Mutating an antibody Fv against a YbjN domain protein

The target was a YbjN domain-containing protein from Geodermatophilaceae, possibly a single domain of it. The site spanned several strands, their connecting loops and a neighbouring helix, mixing hydrophobic patches with acidic and basic side chains.

Target sequence: MNAQGPSDHVRELVESFLAANDLRSAVGVTYGRTSDGDDLISIQPRAEGAADLVLRITVHGRRYTVYVFVAGETRPIEIAGPINVNADPPRRSADEDLLEVLQLVVKGEVFDEVDEEGSVLGTDVPDPRTAGGSVESTEHRRWYKPWS

Starting Fv: VH: EVKLHQSGAELVNPGASVKISCKAPGYGSRYFTMEWVKQRPGHGLEWIGEIIHSRGETNYNEKFKDKATFTADTSSNTAYMQLSSLTSDDSAVYYCAKLLFAYWGQGTTVTVSS VL: DIELTQSPSSMYASLGERVTITCKASQDVGKFVNWFQQKPGKSPKTLIYHTSKLQDGVPSRFSGSGSGQDYSLIISSLEFEDMGIYYCLQNYDDPLTFGGGTKLELK

This is the structural model for those sequences.
């Protein structure tokens, strides 16, 4: 396997993140593949009530996409990057977005949006640039637990 | 079934500017790449470029670099495309799309009067 | 820029016919070819991605094949709802480019 492909890059980023935050013992990590040949990274926190993550890495020729499925949500977060992850000038926004999502999920900054009757409309993470933890837009949010 | 909602049709004078909005569903993530496409009758589909919504980072088709400007409102999951210095060649239907064209907006017709 | 040449530019076909639409790239595009259908007054809809992979919800009568510079969309048995314009797209290199379209009419 070529050492600097998108899947290897994302795996290294995830593994480095878990190590740097002392989370290796707090989660189970599984590597797999879809039937279409896309690589999967599944991160299952041991803490009850915490949101799990599934990352699917899809190569589109000129670009790759990391589809991040949070707590079983079927509408993923979409993080796109260039095929050459070490390009000059470097394309850093994909790495920064992925790490930002990982940090939010680890801290338990994951919520279900619910309607007036308590039915789940979707699961998402907040905009980290919103000061003081926003309570805007959706009246009913139910929060997940941190990973540790 | 994700639906992108675009702003309504525009009838504009030559030399003017127009700004087209494209809103992702309110329960969708702010982390996405929005693609923009032009369709003129008899000219098929042309890729204008893309914006990474979460960061405002843009990548333009060189043909449109001096014509189109992409922006993003990260608080509302809305992306915008401004078209400047309009001519009759800019009369077209403009689409937004995400997830590498898995989901499309309904299109915005721009008509530049002559 | 990578040019995509579709053939034919338009065609008539009868219900139940096998229809083949071709897309020729100006260079090898590594199988990064998608196919779209556009019905009158509607946005395009993805049928096939990565040459041969069927988008969810697309009927199995649609298929795709190809490699290198030569790609095809196949409708095994034409149905009334298949009328419209078909486009190929290469996602191999920037800028993304579409084929010129193939108008498919029943008769």

All structures and outcomes here were computed by a prediction model, and none was tested experimentally. Numbering is sequential along each chain rather than by an antibody scheme. Binder residues are marked VH or VL, and unmarked residues belong to the target. Each step was built on and compared with the current lead, initially the starting Fv.

1. VH Tyr27Val + Tyr31Asp + Ser54Thr rendered the binder far less potent in the prediction. No reliable pose emerged, so only the old contacts offered clues. In CDR-H1, VH Tyr27 had packed against and hydrogen-bonded to Arg75, while VH Tyr31 lay on Ile77, Asp97 and Val101 and hydrogen-bonded to Glu100. Replacing that second ring with a carboxylate beside two target acids was a plausible culprit, though it was not tested alone.

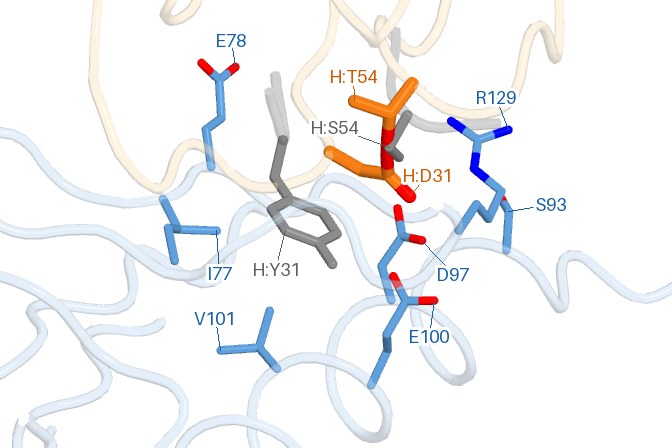
VH Tyr31Asp and Ser54Thr laid onto the earlier pose near Asp97, Glu100 and Arg129, with old side chains gray, new ones orange and target residues blue. Dashes in these pictures mark polar contacts in a single prediction; the description keeps to bonds found in a majority of the models.

2. Predicted binding under VH Ser54Ala + Glu57Tyr + VL Phe32His was severely impaired, and the complex could not be modelled with confidence. In CDR-H2, alanine lacked the hydroxyl that VH Ser54 had offered Asp97, and tyrosine could not reproduce the salt bridge from VH Glu57 to Arg91. Histidine also made a more polar cover for Val59, His60 and Gly61, where VL Phe32 had rested.

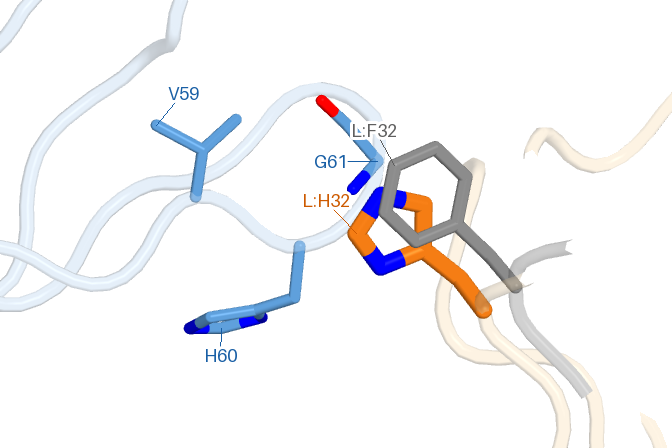
VL Phe32His beside Val59, His60 and Gly61.

3. Carrying VH Gly28Ala + Ser29Gly + Glu35Pro + Ile52Arg, the Fv was predicted to bind about as readily as before. All four original residues had been peripheral. VH Ala28 now met Ile77 and made a backbone hydrogen bond to Asp124, and VH Arg52 hydrogen-bonded to Ser93 and the Ala80 backbone. VH Gly29 and VH Pro35 held no stable contact. The additions brought no net gain, and the starting Fv remained the current lead.

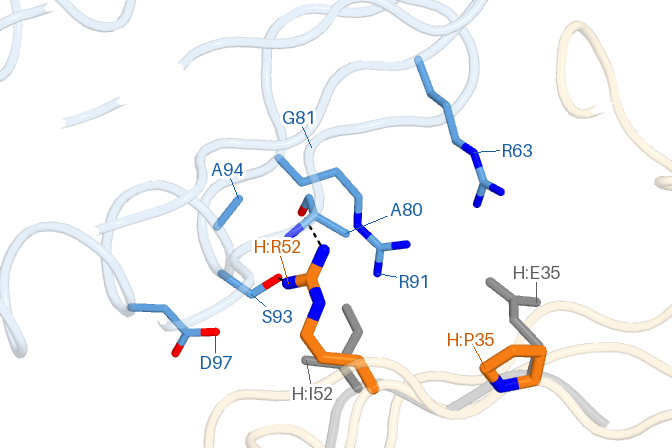
VH Ile52Arg and Glu35Pro with Arg63, Ala80 and Ser93.

4. For VH Phe32Tyr + Glu50Gly + Leu99Asp, the predicted call was enhanced binding, and this became the current lead. The local contacts did not explain it. VH Tyr32 only grazed Glu78 and Ala80, VH Gly50 gave up salt bridges to Arg62 and Arg63, and VH Asp99 in CDR-H3 traded packing on Glu78 for a like-charge approach. The benefit may have come from the accompanying shift in pose. VH Ser29 now hydrogen-bonded to the Glu78 backbone, VH Tyr31 paired its backbone with Ala80 and reached Val125, and VH Tyr27 left Arg75.

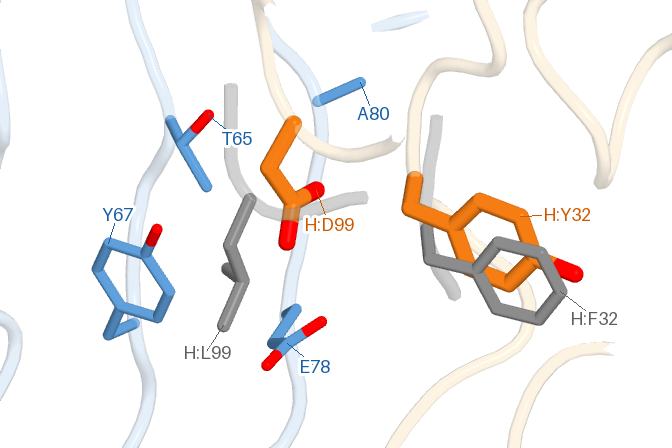
VH Leu99Asp and Phe32Tyr near Tyr67, Glu78 and Ala80.

5. With VH Tyr27Val + Glu57Thr + Asn59Arg + VL Tyr49Asp installed, the model gave a far inferior binder with no dependable pose. In the current lead, VH Tyr27 lay on Glu113, Leu121 and Gly122, while VH Glu57 and VH Asn59 gripped the Ile83–Asn84 loop through packing and hydrogen bonds. The framework residue VL Tyr49 hydrogen-bonded to Asp38, which an aspartate would probably repel. Three separate patches were therefore put at risk together.

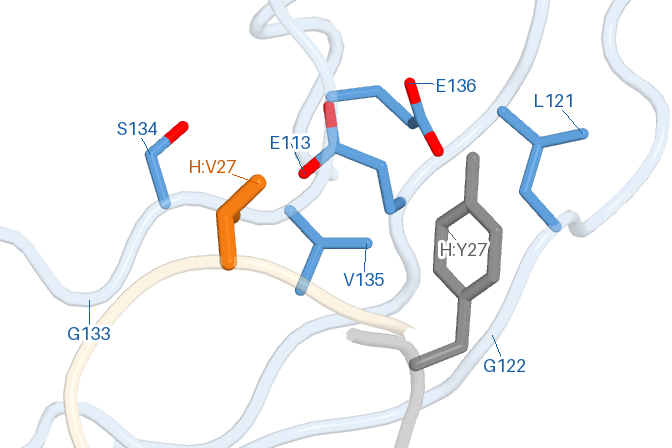
VH Tyr27Val laid onto the earlier pose near Glu113, Leu121 and Gly122.

6. VH Thr33Ile + Gly50Glu + Asp99Asn + Leu100Asn left predicted potency about unchanged, and the current lead stood. VH Glu50 regained a salt bridge to Arg63, and VH Asn99 removed the like charge beside Glu78. Against that, VH Ile33 kept Ala80 but lost Ile83, and VH Asn100 gave up the leucine's packing on His60, Arg63 and Tyr64. The pose shifted, returning the VH Tyr31 backbone to Glu78. Gains and losses may simply have cancelled.

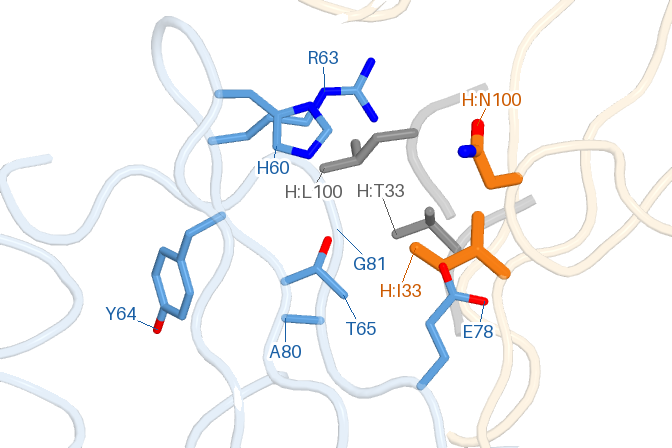
VH Thr33Ile and Leu100Asn with His60, Arg63, Glu78 and Ala80.

7. Modelled binding under VH Glu57Arg + Leu100Phe + VL Phe32Ile + Asp94Tyr was badly impaired, with no trustworthy placement of the Fv. The reversal at VH 57 would have put a positive charge next to Arg91, and VL Tyr94 in CDR-L3 could not keep the aspartate's salt bridge to Arg63. Both acids had faced target arginines, suggesting a loss of charge complementarity, although the reshaped hydrophobic side chains near His60 and Gly61 could also have contributed.

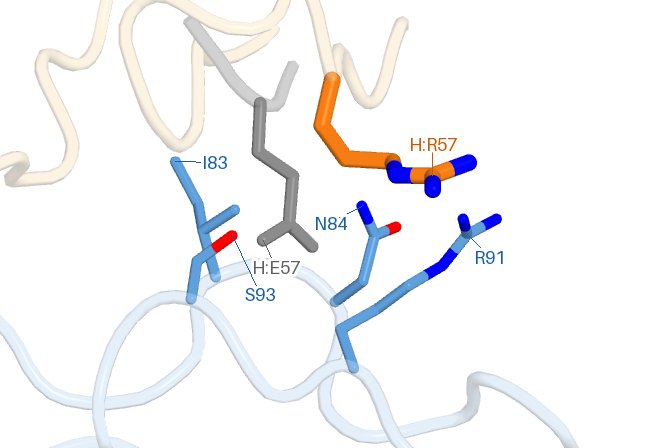
VH Glu57Arg laid onto the earlier pose beside Ile83, Asn84, Arg91 and Ser93.

8. Given VH Tyr27Gly + Tyr32Leu + Asp99Asn + VL Tyr49Ser, the Fv was expected to bind much less readily, and its pose was unresolved. Glycine left nothing to cover Leu121, and serine was probably too short to replace VL Tyr49 against Asp38, Thr58 and His60. VH Tyr32 had made only marginal contact and VH Asn99 had been tolerated in step 6, so the other two rings seemed the likelier losses.

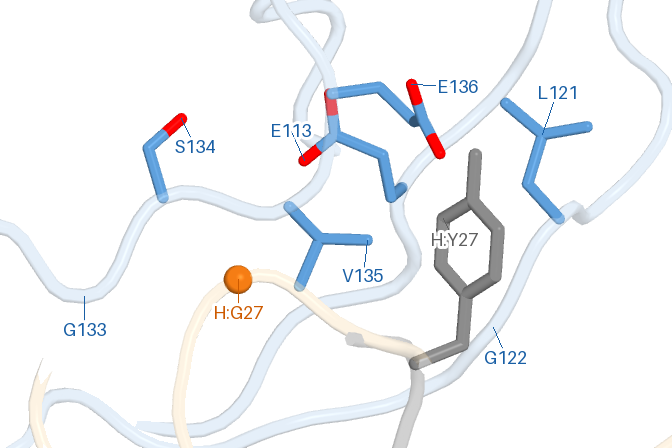
VH Tyr27Gly laid onto the earlier pose near Glu113, Leu121 and Gly122.

9. The prediction for VH Arg30Glu + Lys98Tyr + VL Phe32Gly was sharply reduced binding, without a credible complex. VH Arg30 had formed salt bridges with Asp124 and Asp127, and VH Lys98 with Glu78. Glutamate would face that acidic loop with the same charge, which the nearby Arg129 apparently could not offset. Losing the lysine's charge and the VL ring on Gly61 may have compounded this.

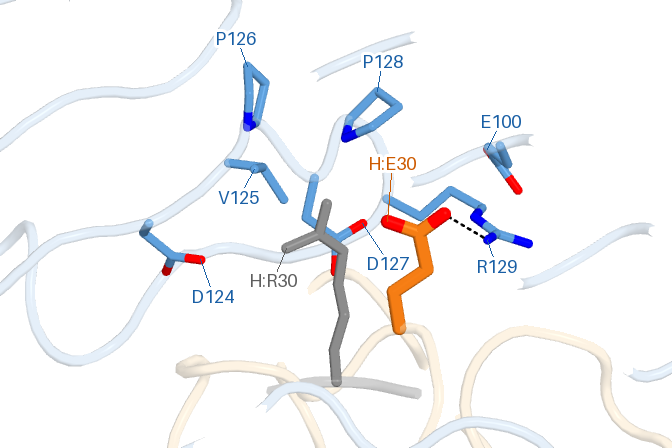
VH Arg30Glu beside Asp124, Asp127 and Arg129.

10. With VH Thr58Asn + VL Phe32Leu + Tyr49Phe in place, the Fv was modelled as a much poorer binder, conservative as the mutations looked. VL Phe49 lacked the hydroxyl for Asp38 and also lost its hold on Thr58 and His60, suggesting that the hydrogen bond had positioned the ring. VL Leu32 merely brushed Gly61, and VH Asn58 lost a backbone hydrogen bond to Asn84. CDR-H1 contacts with Glu78, Leu121 and Val125 also lapsed.

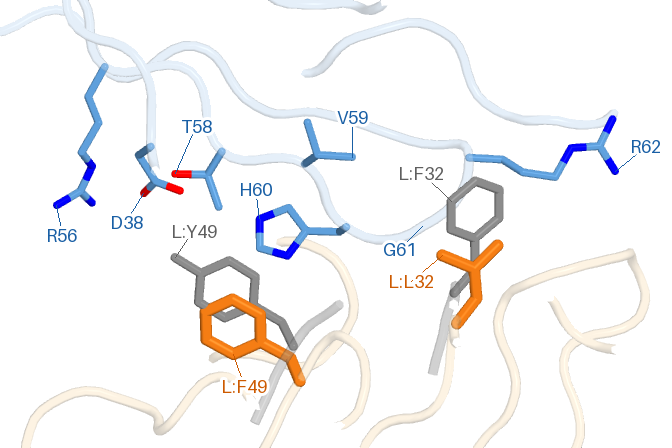
VL Phe32Leu and Tyr49Phe with Asp38, Thr58, His60 and Gly61.

11. VH Gly26Leu + Ile52Thr + Ser54Asp + Glu57Val greatly lowered predicted potency and left the binding mode uncertain. VH Asp54 would set a carboxylate against Asp97, the serine's hydrogen-bond partner. VH Val57 could not maintain the hydrogen bonds to Asn84 and Ser93, and VH Thr52 offered Ile83 a more polar surface. Much of the CDR-H2 contact was thus probably compromised.

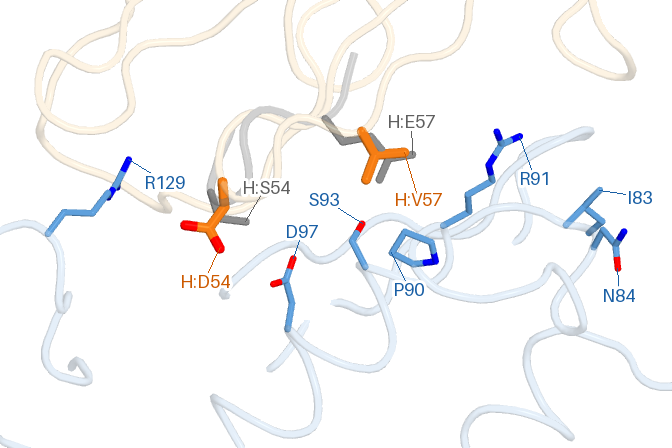
VH Glu57Val and Ser54Asp near Asn84, Ser93 and Asp97.

12. Computed binding under VH Gly26Ala + Gly28Ser + Tyr32Phe + VL Tyr92Ile was strongly impaired. None of the original residues had made more than glancing contact, and VH Ala26 even gained packing on Val135 and Glu136. The losses lay elsewhere: VH Thr33 left Ala80, VH Leu100 left Tyr64, and the salt bridge from VH Lys98 to Glu78 broke. Replacing two glycines may have altered the conformation of CDR-H1, but the cause was not isolated.

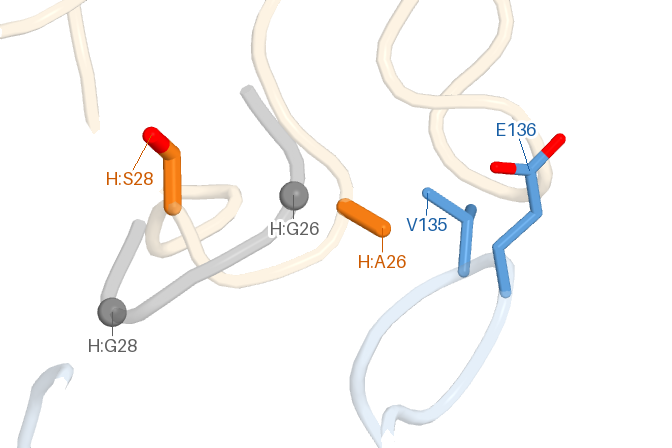
VH Gly28Ser and Gly26Ala near Val135 and Glu136, with the old binder laid onto the new pose.

13. Bearing VH Gly28Glu + Tyr31Trp + Gly50Phe + Ser54Asn, the Fv was predicted to bind far less readily. VH Glu28 found a salt bridge to Arg75, VH Phe50 packed on Arg63, and VH Asn54 kept the serine's hydrogen bonds. VH Trp31, however, lost the hydrogen bond to Glu100 and switched its backbone pairing from Ala80 to Glu78. In the shifted pose VH Arg30 also released Asp127, and these losses seem to have outweighed the gains.

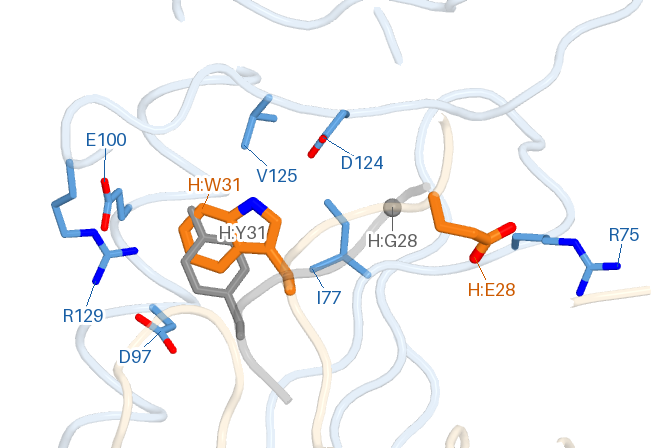
VH Tyr31Trp and Gly28Glu with Arg75, Ile77, Asp97 and Glu100.

14. For VH Ile52Val + Leu100Glu + VL Asn91Gly + Tyr92Lys, the model indicated enhanced binding, making this the current lead. VH Val52 packed on Ala80 as well as Ile83, and VH Glu100 hydrogen-bonded to His60 while still packing against it. VL Gly91 surrendered hydrogen bonds to His60 and Arg63, and VL Lys92 stayed peripheral. Meanwhile VH Glu35 gained a salt bridge to Arg63, and VH Arg55 exchanged Glu96 for the Ala80 and Gly81 backbone. No single mutation could take the credit.

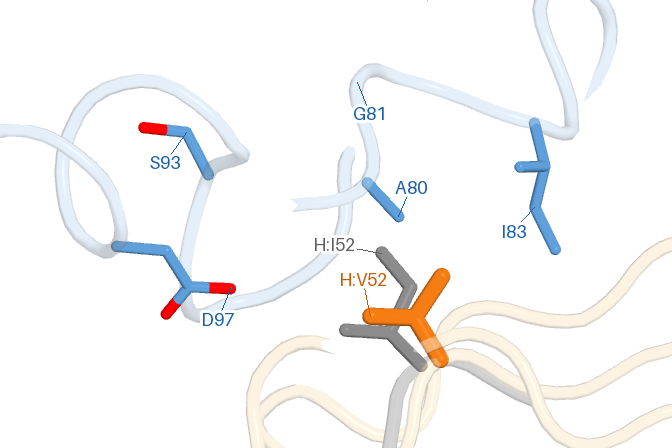
VH Ile52Val beside Ala80, Gly81 and Ile83.

The best design overall combined the mutations of steps 4 and 14. It had a confidently modelled interface and was predicted to bind far better than the starting Fv.

Final Fv: VH: EVKLHQSGAELVNPGASVKISCKAPGYGSRYYTMEWVKQRPGHGLEWIGGIVHSRGETNYNEKFKDKATFTADTSSNTAYMQLSSLTSDDSAVYYCAKDEFAYWGQGTTVTVSS VL: DIELTQSPSSMYASLGERVTITCKASQDVGKFVNWFQQKPGKSPKTLIYHTSKLQDGVPSRFSGSGSGQDYSLIISSLEFEDMGIYYCLQGKDDPLTFGGGTKLELK

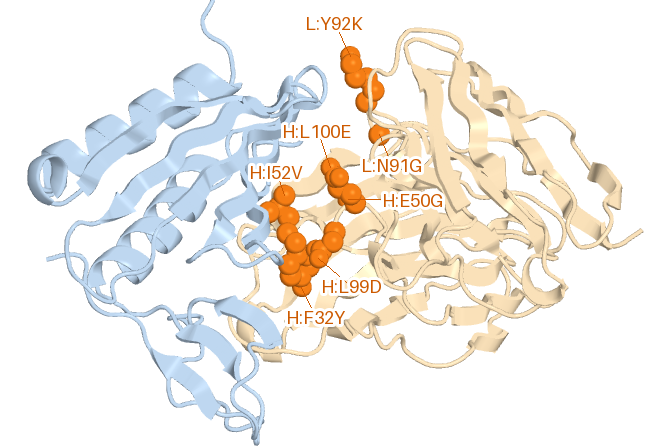
The whole final complex, with the target pale blue, the binder pale orange and side chains that differ from the start as orange spheres.

Because mutations always came in groups, the preferences at individual positions were inferences. On the target's acidic side, the predictions favored arginine at VH 30 for Glu100 and Asp127, and arginine at VH 55 with a neutral hydrogen-bond donor at VH 54 for Asp97. Tyrosine at VH 31 suited the mixed surface there, covering Ile77, Ile79 and Val101 while bonding to Glu100.

Around Ala80, Ile83 and Asn84, they favored a compact hydrophobe at VH 52 and hydrogen-bonding glutamate and asparagine at VH 57 and 59. Arg63 was met by acids at VH 35 and VL 94, His60 by glutamate at VH 100 and phenylalanine at VL 32, and Asp36 by lysines at VL 31 and 53.

The predictions argued against placing acids at VH 30, 31 or 54, and against replacing VH Glu57 or the rings of VH Tyr27, VL Phe32 and VL Tyr49. Every variant that did so fared much worse. Extra contacts at the rim were not enough on their own to improve predicted binding.